Engineer: The target is a PTS EIIB type-4 domain-containing protein from Collinsella, and the template is a 63-residue minibinder.
Target sequence: MAQPKILLTRIDDRFIYGQDVELWNEAVGSNLVLIVNDEIAADSRQWAPMRVAAPEGVWTRFFSVQKAIDIIHTATPRQLILIMVASPSDALALVKGGVPIAKISIGHMQAGEGKRSATPAVAVDDTDIAAFKELQKLGIELEIRYLPSFAPDSIGNLFN
Starting binder sequence: MSEKQKEIVKIIEDAIYSLAGIVERLQDGSLGEPKTKEGRETAYAAKRAMKKLFELEDKVEAL
How does the template sit?

Analyst: It lays two helices and the loop between them across one face of the target. From the first helix, the binder's Gln27 hydrogen-bonds to the target's Arg51 and to the backbone of Thr60. In the loop, Leu31 fills a greasy pocket lined by the target's Leu32, Phe63, Ile71 and Ala75. Around the target's Trp59 gather the binder's Glu33, Pro34, Arg40, Ala43 and Tyr44. Further along the second helix, Arg48 pairs with the target's Glu56, and Phe54 lies over Ala48, Pro49 and Val52. Both the structures and the binding outcomes here are computed from modeled complexes; nothing has been measured.

Engineer: The first candidate is Gln27Asp. Gln27 also lies against the target's Trp59 and Arg61. Does the change make this a weaker binder of the target?

Analyst: No, a much stronger one, by prediction, so it becomes the template. Asp27 gives up those contacts for a salt bridge with the target's Arg61. The likely reason is charge: a negative side chain now faces a positive one.

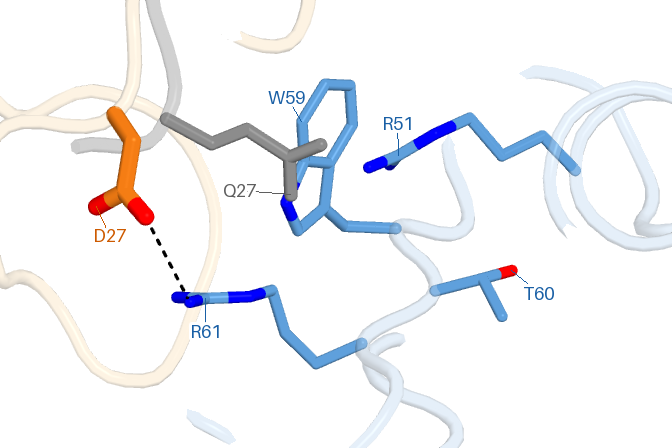
Close-up of Gln27Asp, with the old side chain in gray, the new one in orange, and the target's Arg51, Trp59, Thr60 and Arg61 in blue. In every panel, a dashed line is a polar contact in that particular model; only those that persist from model to model count as bonds in the text.

Engineer: Next, Glu33Arg with Phe54Leu. In the binder's loop, Glu33 rests on the target's Trp59; in helix 2, Phe54 covers Ala48, Pro49 and Val52. What verdict would you give the pair?

Analyst: Unfavorable; predicted binding drops sharply, and the template stays. The model settles on no reliable placement for either new side chain. Leucine is smaller than phenylalanine and has no ring, so it may cover less of that patch, but the two changes can't be separated.

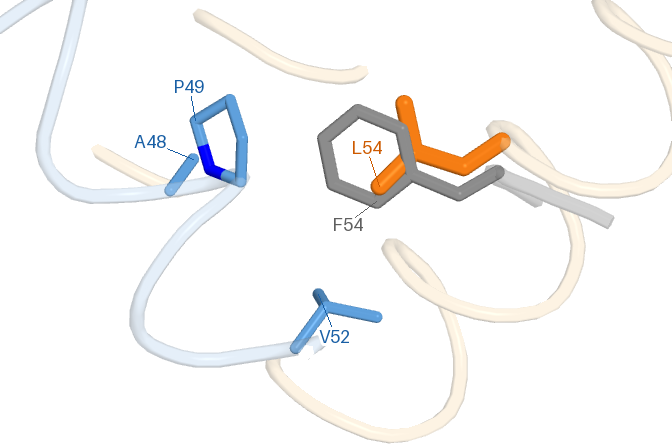
Close-up of Phe54Leu, with the target's Ala48, Pro49 and Val52.

Engineer: Now three together: Asp27Tyr, Pro34Leu and Tyr44Phe. Asp27 holds the salt bridge with the target's Arg61, Pro34 leans on Trp59, and Tyr44 touches Gly57 and Trp59. Is this candidate an upgrade?

Analyst: No, a large downgrade by prediction, and the template is kept. Again the new side chains have no dependable position. Tyrosine is bulkier than aspartate and brings no charge to Arg61, which may be part of the trouble, though the trio hides each change's share.

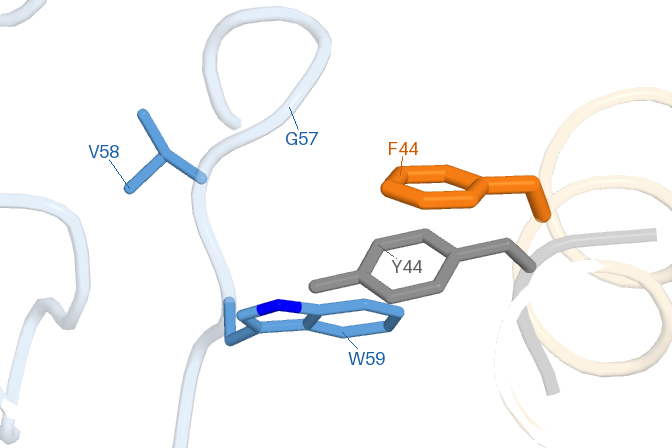
Close-up of Tyr44Phe, with the target's Gly57, Val58 and Trp59.

Engineer: Ile16Leu, alone. Ile16 is in helix 1 and only grazes the target's Ala48. Does it make a weaker binder?

Analyst: Yes, plainly weaker in the predictions, and the template stands. Leu16 has no lasting contact with the target. So slight a touch doesn't explain the drop.

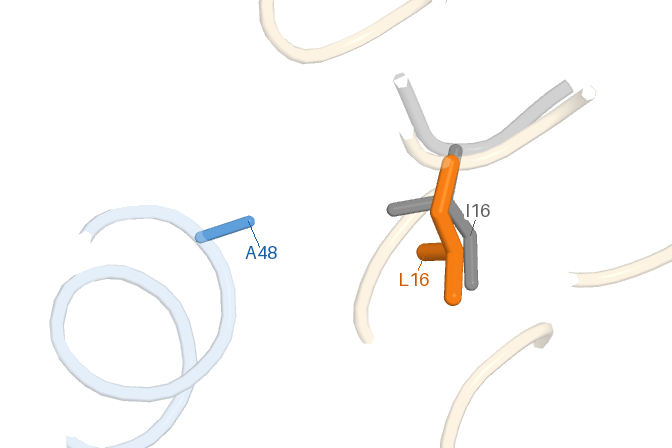
Close-up of Ile16Leu, with the target's Ala48.

Engineer: Asp28Lys, also alone. Asp28 is in the binder's loop and touches nothing on the target. Your verdict?

Analyst: Unfavorable; binding is predicted to fall a long way, and the template is unchanged. Lys28 doesn't reach the target either. Elsewhere Glu33 pairs with the target's Arg78, while the binder's Arg40 comes near that same arginine, like charge to like. The contacts don't account for so large a loss.

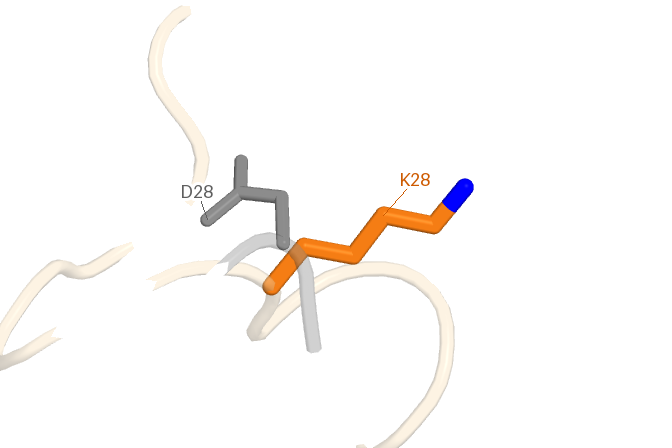
Close-up of Asp28Lys, where no target residue is close enough to be drawn.

Engineer: Another trio: Ile16Val, Glu33Asp and Ala43Arg. Ile16 grazes the target's Ala48, while Glu33 and Ala43 both rest on Trp59. Is it an upgrade?

Analyst: No, the predictions make it a large downgrade, and the template remains. None of the three new side chains is placed reliably. Arginine is far larger than alanine, so Arg43 may crowd Trp59, but the trio doesn't isolate it.

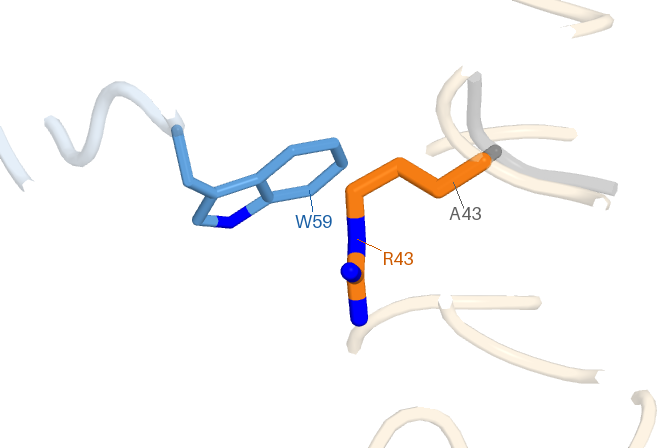
Close-up of Ala43Arg, with the variant laid onto the earlier design's pose and the target's Trp59 shown.

Engineer: Ala20Asp, Asp27Gln and Asp28Lys come next. Ala20, in helix 1, just brushes the target's Ala48, Asp27 holds Arg61, and Asp28 is free of the target. Does this make a weaker binder?

Analyst: No, a stronger one, as modeled, and it becomes the template. Asp20 forms a salt bridge with the target's Arg51. Gln27 again hydrogen-bonds to Arg51 and the backbone of Thr60, and the binder's Glu24 now pairs with Arg61. Lys28 still touches nothing. Negative charge facing both arginines probably helps, though the three changes aren't separated. Lys28 lowered predicted binding when it came alone, so its effect may depend on its surroundings.

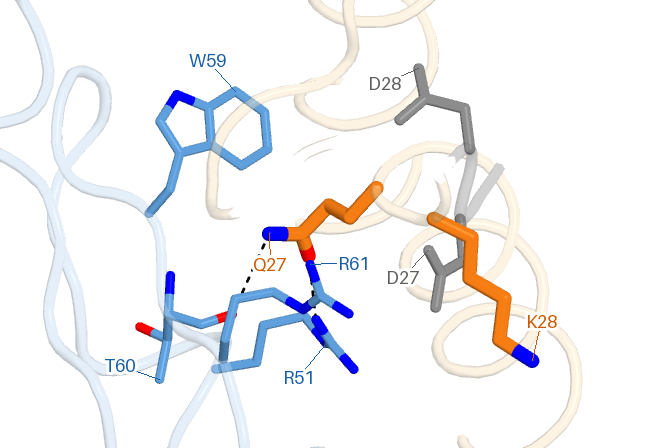
Close-up of Asp27Gln and Asp28Lys, with the target's Arg51, Trp59, Thr60 and Arg61.

Engineer: Val23Arg, by itself. Val23 lies against the target's Arg51 from helix 1. What's the verdict?

Analyst: Unfavorable; predicted binding goes down steeply, and the template holds. Arg23 still lies along Arg51 and also reaches Trp59, but it sets positive charge beside positive charge, the likely reason for the loss. The binder's Arg48 also loses its salt bridge with the target's Glu56.

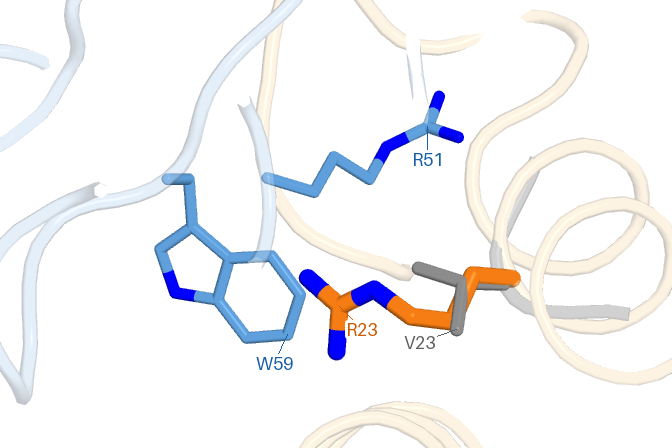
Close-up of Val23Arg, with the target's Arg51 and Trp59.

Engineer: Glu33Lys with Tyr44Phe. Glu33 rests on the target's Trp59. Tyr44 touches Glu56 and Trp59, and hydrogen-bonds to Trp59 and the backbone of Gly57. An upgrade?

Analyst: No, a large downgrade by prediction; the template stays. Lys33 and Phe44 both keep Trp59, but Phe44 has no hydroxyl and makes neither hydrogen bond. Turning a negative side chain positive on a face rich in arginines may also hurt. The pair leaves the shares open.

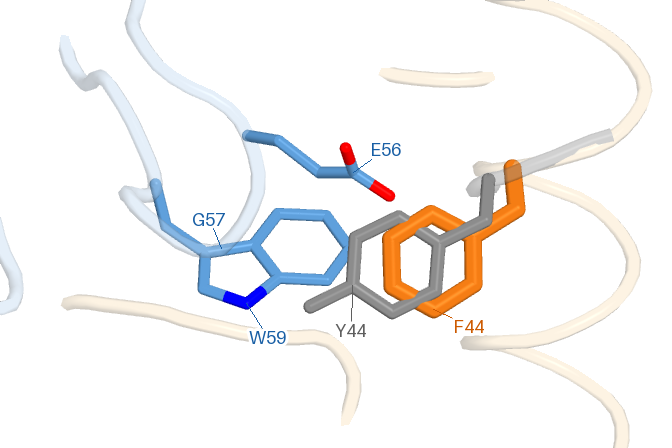
Close-up of Tyr44Phe, with the target's Glu56, Gly57 and Trp59.

Engineer: Leu31Ile with Tyr44Asn. Leu31 fills the pocket of Leu32, Leu34, Phe63, Ile71 and Ala75, touches Gln79, and hydrogen-bonds to Arg61 through its backbone. Tyr44 has the contacts just described. Does this pair weaken the binder?

Analyst: No, it is predicted to bind more strongly, and it becomes the template. Ile31 stays in the pocket and adds Ile72, but loses Gln79 and the backbone hydrogen bond. Asn44 still touches Glu56 and Trp59, without Tyr44's hydrogen bonds. Isoleucine is as greasy as leucine, which would keep the pocket filled, but the contacts don't show which change brings the gain.

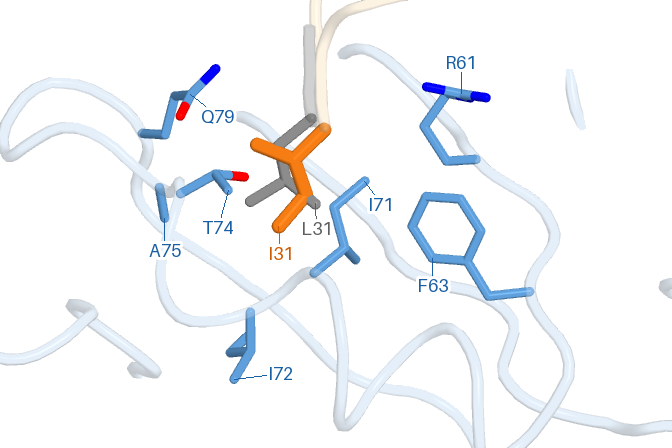
Close-up of Leu31Ile, with the target's Arg61, Phe63, Ile71, Ile72, Thr74, Ala75 and Gln79.

Engineer: Asp20Arg, Gly32Ser and Arg48Lys. Asp20 pairs with the target's Arg51 and touches Trp47 and Ala48, Gly32 skims several residues including Trp59, and Arg48 pairs with Glu56. Your verdict?

Analyst: Unfavorable; predicted binding falls heavily, and the template is kept. No new side chain has a trustworthy position. Arg20 would bring positive charge toward Arg51, a plausible cause, but three changes arrive at once.

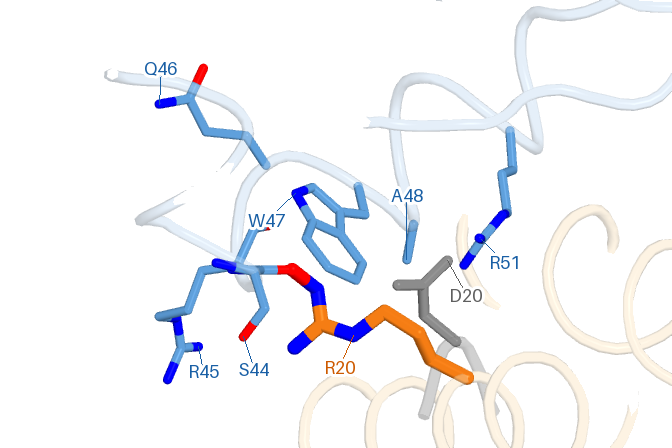
Close-up of Asp20Arg, with the target's Ser44, Arg45, Gln46, Trp47, Ala48 and Arg51.

Engineer: Then Arg48Lys alone, with that same salt bridge to the target's Glu56 at stake. Is it an upgrade?

Analyst: No, more of a sidegrade: predicted binding is about the same, and the template doesn't change. Lys48 only skims Glu56, yet it keeps the positive charge, which may be enough here. It also suggests that the previous trio's loss lies mainly with its other two changes.

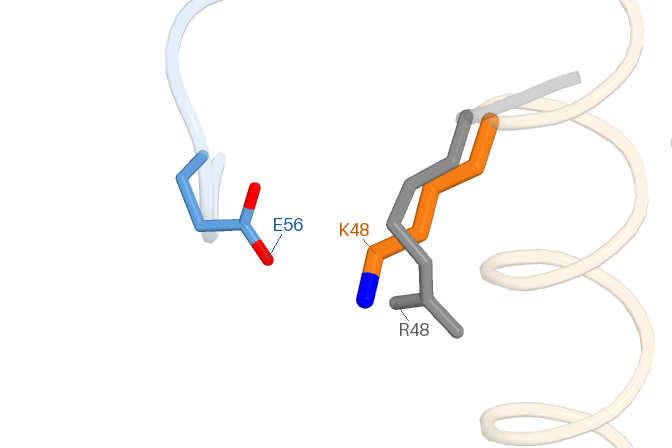
Close-up of Arg48Lys, with the target's Glu56.

Engineer: Asp20Pro with Lys47Leu. Asp20 has its salt bridge with the target's Arg51, and Lys47, in helix 2, lies on Arg51 and Trp59. A weaker binder?

Analyst: Yes, much weaker by prediction, so the template stays. Pro20 touches only Ala48, while Leu47 keeps both of Lys47's contacts. Proline has no charge to offer Arg51, which probably matters, though the pair isn't split.

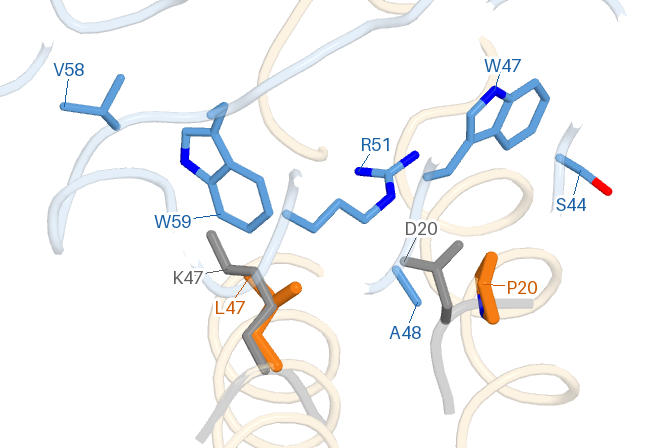
Close-up of Asp20Pro and Lys47Leu, with the target's Ser44, Trp47, Ala48, Arg51, Val58 and Trp59.

Engineer: Ile31Gln alone, in that greasy pocket of the target. What verdict?

Analyst: Unfavorable; the predicted drop is large, and the template holds. Gln31 leaves every pocket contact and instead touches and hydrogen-bonds to the target's Thr74. A polar side chain is likely a poor match for so greasy a pocket.

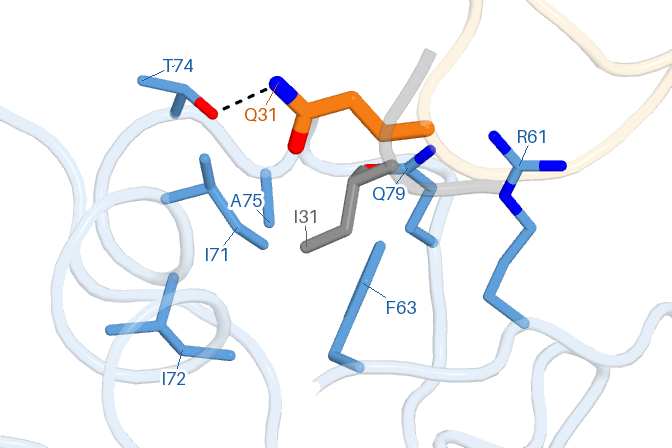
Close-up of Ile31Gln, with the target's Arg61, Phe63, Ile71, Ile72, Thr74, Ala75 and Gln79.

Engineer: Ala43Lys, alone. Ala43 sits in helix 2 against the target's Trp59. Is that an upgrade?

Analyst: No, a large downgrade in the predictions, and the template remains. Lys43 still touches Trp59, but the binder's Gln27 loses its contact with Trp59 and its hydrogen bond to Arg51. The longer side chain probably disturbs a close fit.

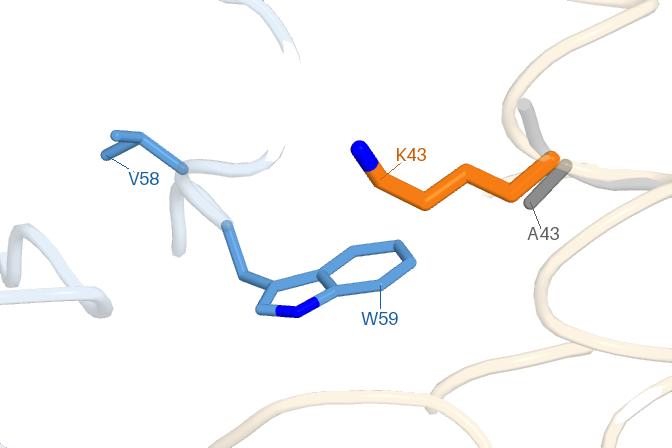
Close-up of Ala43Lys, with the target's Val58 and Trp59.

Engineer: Ile31Leu, Glu33Ser and Met50Glu. Ile31 fills the pocket, Glu33 touches the target's Trp59 and hydrogen-bonds to Gln79, and Met50 rests on Ala48 and Val52. Does this weaken the binder?

Analyst: Yes, by a wide margin as predicted, and the template stands. Leu31 stays in the pocket and regains its backbone hydrogen bond to Arg61. Ser33 loses Gln79, and Glu50 keeps only Val52. A charge against that greasy patch may be costly, but the changes aren't separated.

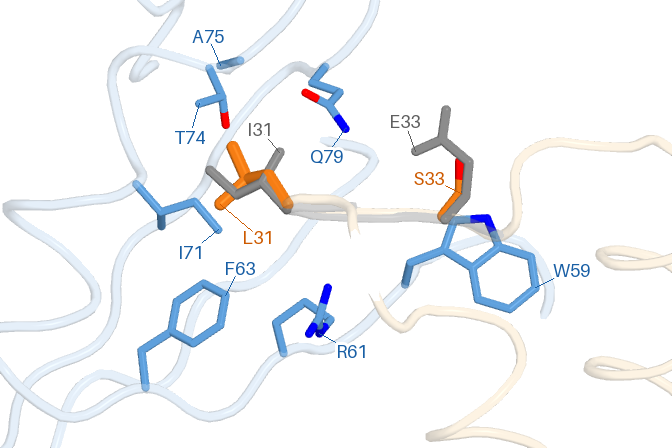
Close-up of Ile31Leu and Glu33Ser, with the target's Trp59, Arg61, Phe63, Ile71, Thr74, Ala75 and Gln79.

Engineer: Which design comes out best?

Analyst: The template set by Leu31Ile with Tyr44Asn, predicted to bind far better than the start. It differs from the start by Ala20Asp, Asp28Lys, Leu31Ile and Tyr44Asn; position 27 is back to glutamine.
Best design sequence: MSEKQKEIVKIIEDAIYSLDGIVERLQKGSIGEPKTKEGRETANAAKRAMKKLFELEDKVEAL

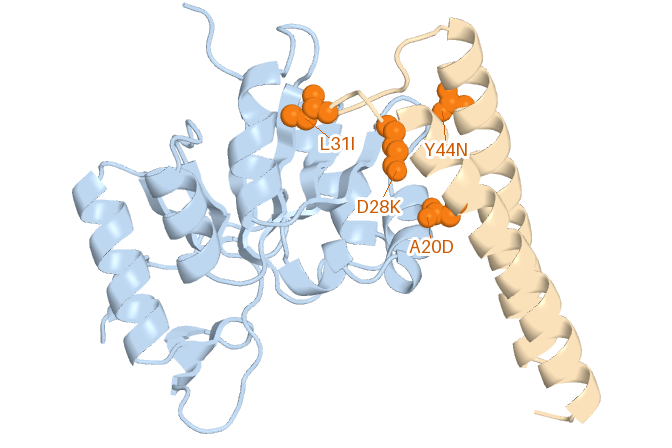
The whole final complex, with the target in pale blue, the binder in pale orange, and the side chains that differ from the start as orange spheres.

Engineer: So what does this target want from a binder?

Analyst: The predictions favor a greasy side chain at binder position 31, to fill the pocket of Leu32, Leu34, Phe63, Ile71, Ile72 and Ala75. Isoleucine and leucine both fit there; glutamine, tested alone, costs a great deal.

Facing the target's Arg51 and Arg61, they favor negative charge at 20 and 24, with glutamine or aspartate at 27, depending on the neighbors. Positive charge is best avoided at 23, where arginine was tested alone, and probably at 20.

Against Trp59, position 43 should stay small: lysine alone lowers predicted binding, and arginine does no better in company. Glutamate looks best kept at 33, since arginine, lysine, aspartate and serine all came with losses, though never alone. Asparagine at 44 is known only alongside Ile31.

Position 48 wants a positive charge near Glu56, and lysine serves about as well as arginine. Greasy side chains at 50 and 54 suit Ala48, Pro49 and Val52, though the evidence against replacing them comes only from combined changes. Positions 16 and 28 remain a caution: both affect the predictions with little or no contact to explain it.